The target is a DUF6377 domain-containing protein from Duncaniella, and the sequence used here may cover just one domain. Its binding site combines a helical surface with neighbouring loops and a stretch near the C-terminus.

Target sequence: FMDEQRDKFDEIFDETFLAIYPGFITGLNHLLLPDKQIVLSSPNVLSTELRVLAFMRLGVDDTARIARFLGVSTNTIYTYRNKFRNMAVERETFDSDVMQIGVMK

The starting binder is an antibody Fv: VH: EVQLVESGGGLVKPGGSLKLSCAASGFTFSIDWMSWVRQTPEKRLEWVAMIYPRKDVKYYPDSVKGRFTISRDNAKNTLYLQMSSLRSEDTAMYYCARELNYEGAEYWGQGTLVTVSS VL: DIQMTQSPASQSASLGESVTITCLASQTISNELAWYQQKPGKSPQLLIYAASYLVDGVPSRFSGSGSGTKFSFKISSLQAEDFVSYYCQQEAKYPYTFGGGTKLEIK

The two are predicted to dock like this:
């Protein structure tokens, strides 16, 4: 029951987010090293790791808030963000660069 | 407005070298991904080089790797493509393009023609 | 490299008709496909990104659909200016490969 409600919330979140930012994965891949490119296995389905970045793009940078939304520990959020920073061309600006995906045309 | 203007194309013999330039204006050049795309006489499009912003990270397909070098001069807002060991199959119209951070290449120059012939 | 198979290579149609162009990818590219229009003597112009999202200013008669490996591009109610060439491009993995193109000719 709780797992079904979690899955439904995630589905709604992913669909809504990707409707607002349909190029989010392309923009993210531009921030990542050429050998670290991400392809979603299913359209409009984000991994939990990618949802962390999606919340950052929406302006939610507070680790505790992201952890509550995703139903994981704050240590898990820190681990996921650090993983992506290690995949980035520019580690030091990665977090702010994610927040800018799709801002400049 | 965004403008991209290529130059430096011309006729060159096989084995020769040529350097293309792309003058950019109307956007913050240093933070954008820039690429070169060529179009052959058969109208095939081939992506041939990309350079990341702020870092000297570059990518090339196998068809040009080792022969072409993309570079940029952010102070001059200019993108370059150094071509060496040119072959007849490198004959094409060469475009520079601005890659947006969440879309494809929305802005292209008019192209500069490179002809590799004896 | 991801191969993009675009069909048909050419298509004849009349003003006001609709046409559909297809691109097949050799492996999944999710929704990371762009469609370009190229007029004679001009550079390509981006029409659609992320498989189905129109670039600002592109007329609504253009549309895209698909995900995974099969993608379609449709022009409804063809106008005289639409009888030009069209290309798909995947942006999932370097090198970003193009389809072979479709030349649309007026009947």

Binder residues are marked HC (heavy chain) or LC (light chain) and numbered sequentially along each chain; unmarked residues belong to the target. Initially, the HC loops meet His30, Pro34, Val89 and the C-terminal stretch, while the LC lies against Pro22, Ile25 and the loop bearing Leu40 and Pro43. All structures are predicted, and the effect of each replacement is inferred from the computed interface rather than measured.

## Variant 1: HC L100S

HC Leu100, in CDR-H3, hydrogen-bonds to His30 through its backbone. With serine, computed binding goes up, and this variant becomes the baseline. The backbone bond persists. Elsewhere, HC Arg54 moves its salt bridge from Asp97 to Glu90, taking over from HC Lys55, and rests against Val89, while LC Ala92 meets Val39. A small polar residue may let the surrounding loops settle more favorably.

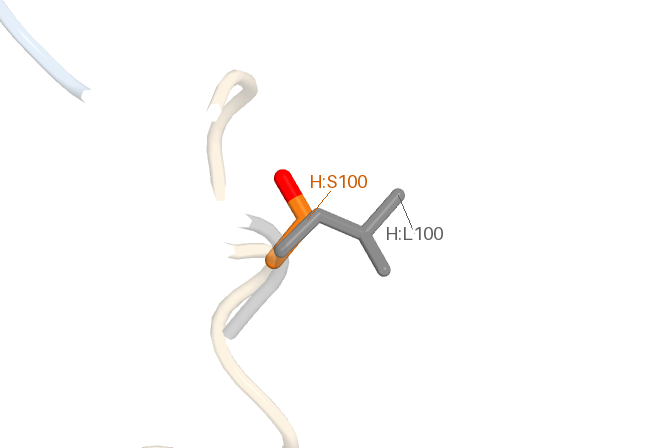
HC L100S, with the old side chain gray and the new one orange; target residues, blue in close-ups, are too distant to appear here. Dashes in these pictures mark polar contacts in a single prediction; a bond that most other predictions lack is treated as absent in the text.

## Variant 2: HC R54F

HC Arg54, in CDR-H2, lies against Val89 and forms a salt bridge with Glu90. Phenylalanine is predicted to weaken binding greatly. No reliable pose emerges, but an uncharged ring cannot preserve the ion pair, which may explain the loss.

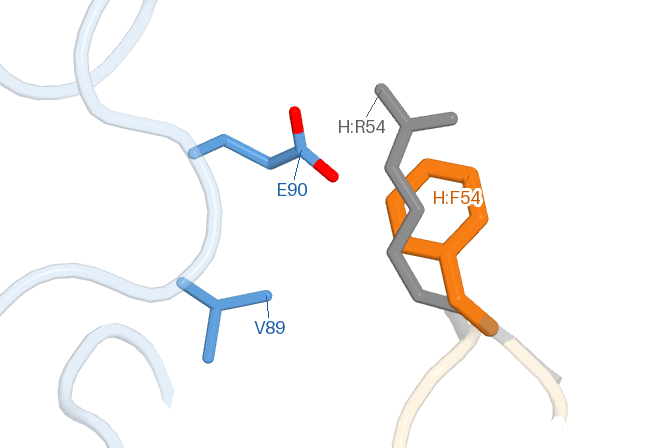
HC R54F, superimposed on the baseline pose beside Val89 and Glu90.

## Variant 3: HC S100A

Alanine removes the hydroxyl of HC Ser100, whose backbone bonds to His30. The variant ranks worse and cannot be placed with confidence. Small size alone seems insufficient; the hydroxyl may help support the loop's shape.

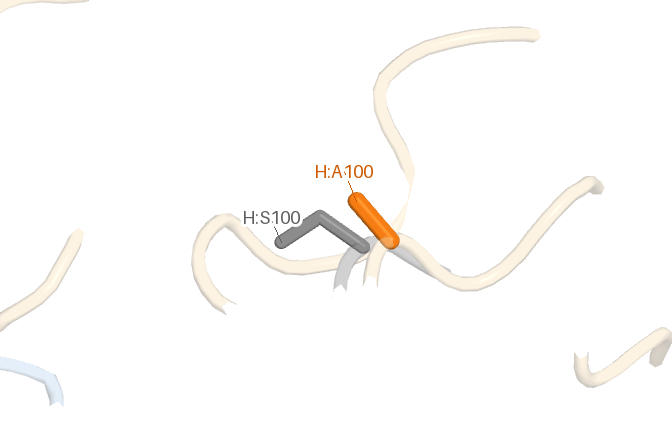
The HC S100A replacement in close-up.

## Variant 4: LC N31D

LC Asn31, in CDR-L1, only grazes Pro22. Computed binding goes down sharply with aspartate, leaving the pose uncertain. Because the two side chains have similar shapes, the added negative charge is the likely cause.

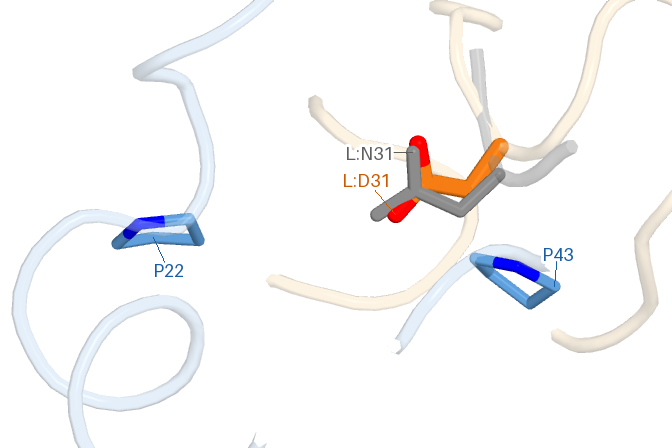
LC N31D near Pro22 and Pro43.

## Variant 5: HC R54H

Histidine replaces HC Arg54, the partner of Val89 and Glu90. This variant ranks far worse and has no dependable pose. Histidine is shorter than arginine and mostly neutral, so, like phenylalanine, it probably cannot sustain the salt bridge.

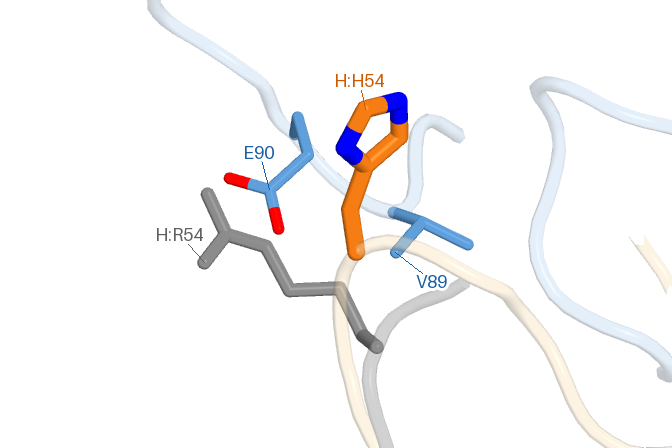
HC R54H, superimposed on the baseline pose beside Val89 and Glu90.

## Variant 6: LC Y53N

LC Tyr53, in CDR-L2, rests on Pro22. Asparagine leaves computed binding about level, and the baseline stands. The smaller residue still reaches Pro22, suggesting that the ring is dispensable. HC Arg54 also trades Val89 and Glu90 for Thr93 and Asp97, retaining an acidic partner.

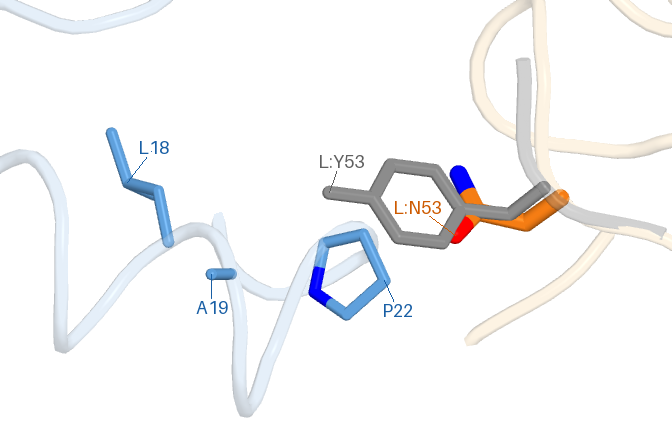
LC Y53N with Leu18, Ala19 and Pro22.

## Variant 7: HC Y102K

HC Tyr102, in CDR-H3, nestles against Tyr21, Gly23, Ile101 and Gly102 and hydrogen-bonds to the Gly23 backbone. Lysine is predicted to weaken binding severely, and its contacts cannot be assigned. Glycines expose backbone that a flat ring can cover, a role that probably suits a flexible, charged chain poorly.

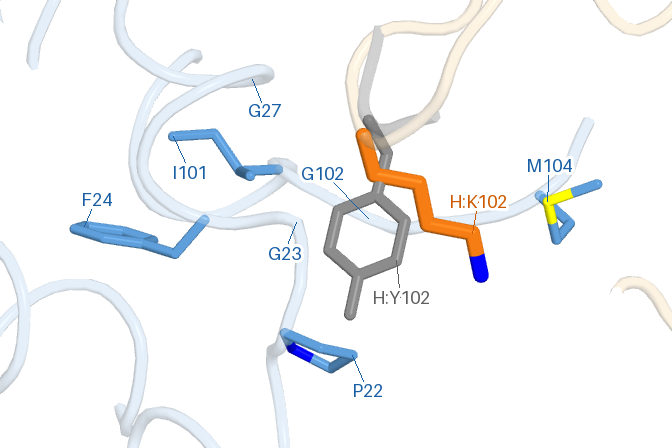
HC Y102K among Pro22, Gly23, Ile101 and Gly102.

## Variant 8: LC S30D

LC Ser30, in CDR-L1, brushes Leu40, Ser42 and Pro43. With aspartate the design ranks far worse, and no trustworthy pose results. A carboxylate may be costly to shield from water beside these uncharged residues.

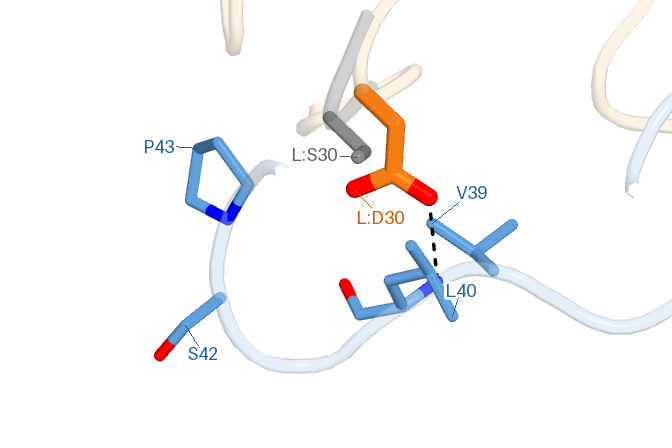
LC S30D beside Val39, Leu40, Ser42 and Pro43.

## Variant 9: LC S30R

Arginine now replaces LC Ser30 at its light contact with Leu40, Ser42 and Pro43. Computed binding goes down. The arginine lies along Leu40 and Pro43 and hydrogen-bonds to Asn44, but the pose shifts. Despite further new contacts at Thr26 and Pro22, packing is lost between HC Val57 and Val89, HC Tyr102 and Gly23, and LC Glu32 and Ile25. Together with aspartate, this suggests a preference for a small, neutral residue.

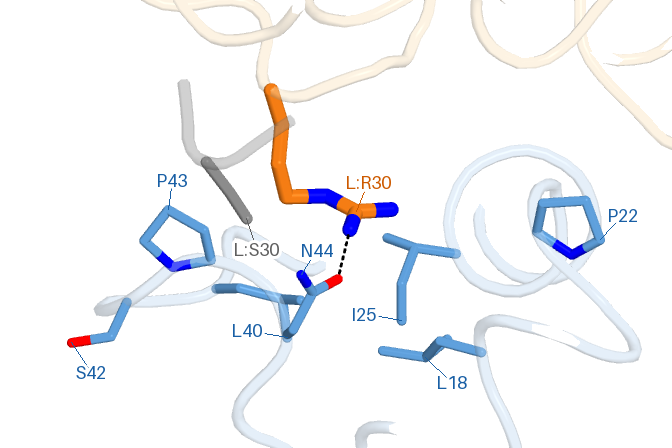
LC S30R with Leu40, Ser42, Pro43 and Asn44.

## Variant 10: HC Y52I

HC Tyr52, in CDR-H2, contacts Pro34 and Val89 and hydrogen-bonds to the Leu32 backbone. Isoleucine ranks far worse, with the arrangement of the complex unresolved. Although hydrophobic, it lacks the reach, ring and hydroxyl that probably let tyrosine serve both roles.

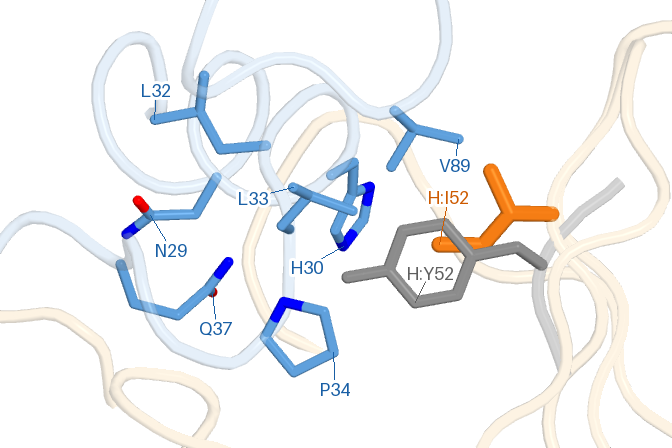
HC Y52I near Leu32, Pro34 and Val89.

## Variant 11: LC Y96E

LC Tyr96, in CDR-L3, makes marginal contact with Gln37. Predicted binding is essentially unchanged by glutamate, so tyrosine stays. The new side chain only skims His30, while LC Asn31 and LC Tyr94 gain hydrogen bonds and HC Arg54 loses its packing against Val89. This position seems peripheral enough to tolerate a charge.

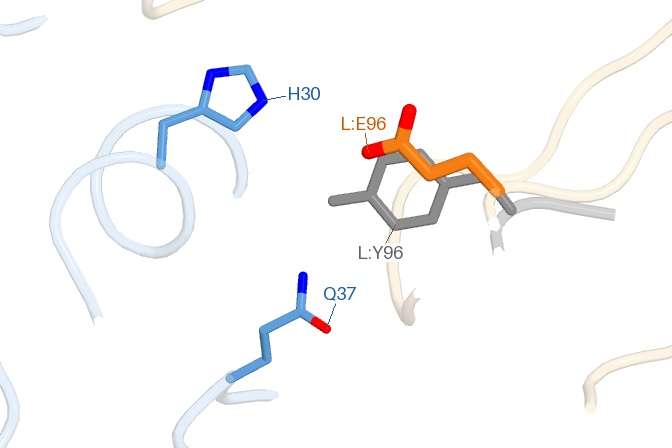
LC Y96E with His30 and Gln37.

## Variant 12: LC Y49N

LC Tyr49 is a framework residue that lies against Pro22. Asparagine sends computed binding down steeply, and the pose becomes unreliable. Aromatic rings pack well against proline, and this ring appears to matter more than that of LC Tyr53, although both touch the same residue.

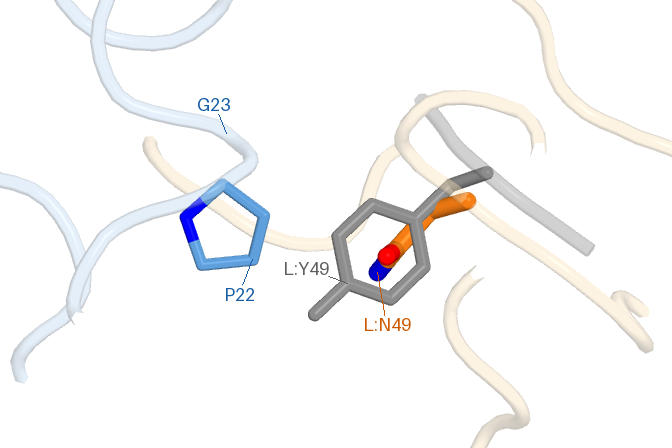
LC Y49N beside Pro22 and Gly23.

## Variant 13: LC E32Q

LC Glu32, in CDR-L1, leans on Ile25 and hydrogen-bonds to Thr26. Glutamine is predicted to strengthen binding and joins HC Ser100 in the baseline. It makes only glancing contacts with Ile25, Thr26, Asn29 and the Ile38–Leu40 segment, so contacts do not explain the gain. Removing a charge beside this uncharged patch may lower the cost of shedding water.

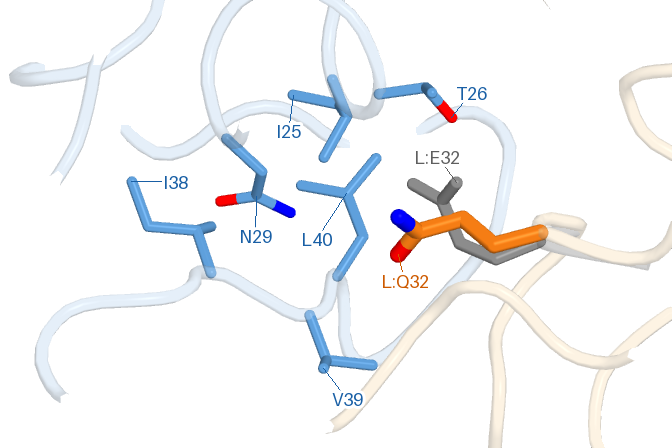
LC E32Q among Ile25, Thr26, Asn29 and Leu40.

## Variant 14: LC Y53N

Asparagine again replaces LC Tyr53 against Pro22, now with LC Gln32 present. The variant ranks about the same and is not retained. The Pro22 contact survives, apparently served as well by either residue.

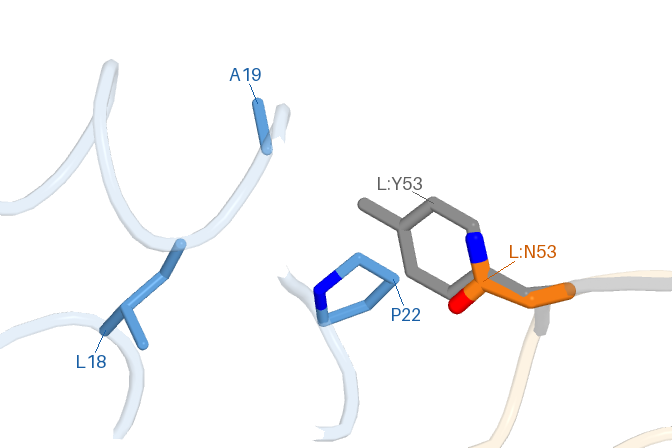
LC Y53N near Leu18, Ala19 and Pro22.

## Variant 15: LC N31K

Lysine replaces LC Asn31, which sits just within reach of Pro22. Computed binding goes up, and the replacement enters the baseline. Lysine packs against Pro43, and LC Gln32 settles onto Ile25. Its long hydrocarbon segment probably supplies useful reach. The contrast with aspartate also suggests a charge preference, although no salt bridge appears.

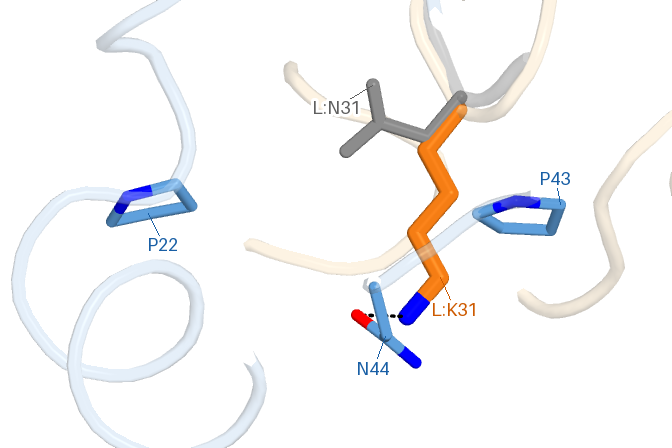
LC N31K with Pro22, Pro43 and Asn44.

## Variant 16: LC Y53N

With LC Lys31 in place, LC Tyr53 on Pro22 is changed to asparagine. Predicted binding holds steady, and the baseline keeps tyrosine. Asparagine maintains its contact, although HC Tyr102 loses its own with Pro22. The position's tolerance thus seems to persist across backgrounds.

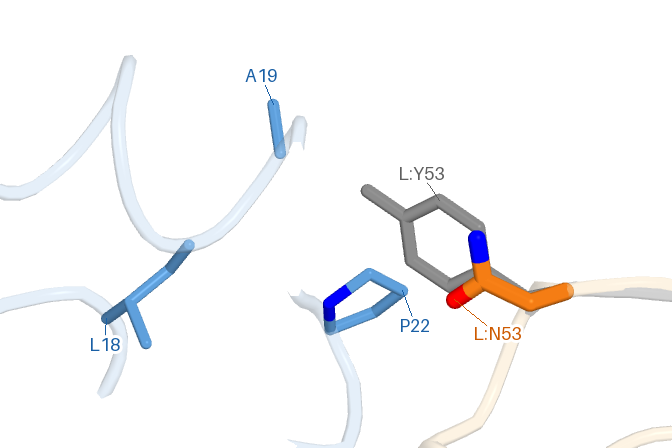
LC Y53N alongside Leu18, Ala19 and Pro22.

## Variant 17: HC S100P

Proline replaces HC Ser100, whose backbone bonds to His30. The design ranks worse. That bond disappears, leaving faint contacts with His30 and Met104. Packing of HC Trp33 on Leu31 and HC Tyr102 on Pro22 is also lost, despite gains in CDR-H2. Proline's constrained backbone probably distorts the loop.

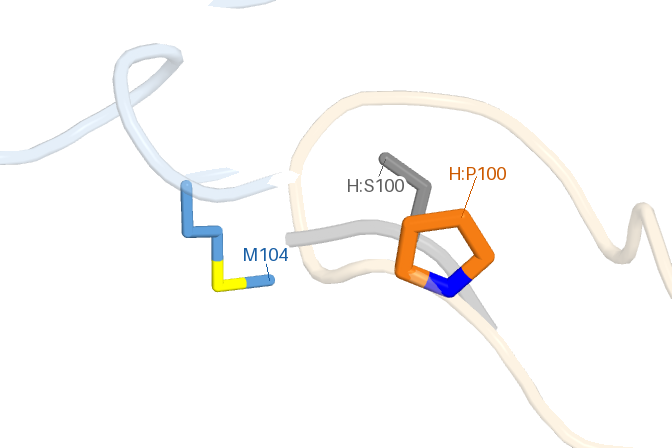
HC S100P near Met104.

## The resulting design and its interface

The best design is variant 15, which carries HC L100S, LC E32Q and LC N31K. It ranks far better than the start, and its interface is predicted with moderate confidence.

Final sequence: VH: EVQLVESGGGLVKPGGSLKLSCAASGFTFSIDWMSWVRQTPEKRLEWVAMIYPRKDVKYYPDSVKGRFTISRDNAKNTLYLQMSSLRSEDTAMYYCARESNYEGAEYWGQGTLVTVSS VL: DIQMTQSPASQSASLGESVTITCLASQTISKQLAWYQQKPGKSPQLLIYAASYLVDGVPSRFSGSGSGTKFSFKISSLQAEDFVSYYCQQEAKYPYTFGGGTKLEIK

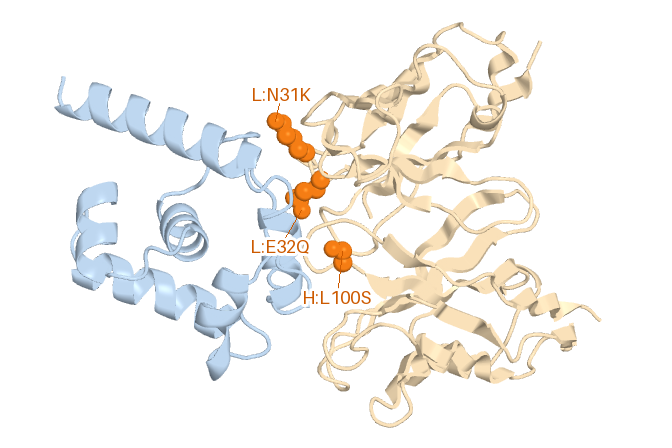
The final complex, with the target pale blue, the binder pale orange and side chains that differ from the start as orange spheres.

The predictions favor an interface built on aromatic residues: HC Tyr102 against Gly23 and Gly102, HC Tyr52 against Pro34 and Val89, and LC Tyr49 on Pro22. Both HC tyrosines also hydrogen-bond to the target's backbone. HC Trp33 on His30 and Leu31, and LC Tyr94 on Pro34 and Gln37, extend this surface, although neither is tested by replacement.

Around these, the preferred side chains are a long cation at HC 54 near Glu90, a small polar serine at HC 100, a small neutral residue at LC 30, lysine at LC 31 and a neutral amide at LC 32. LC 53 tolerates asparagine, and LC 96 tolerates glutamate. The predictions disfavor acidic residues at LC 30 through 32, arginine at LC 30, and leucine, alanine or proline at HC 100, as well as giving up HC Arg54 or the tyrosines at HC 52, HC 102 and LC 49.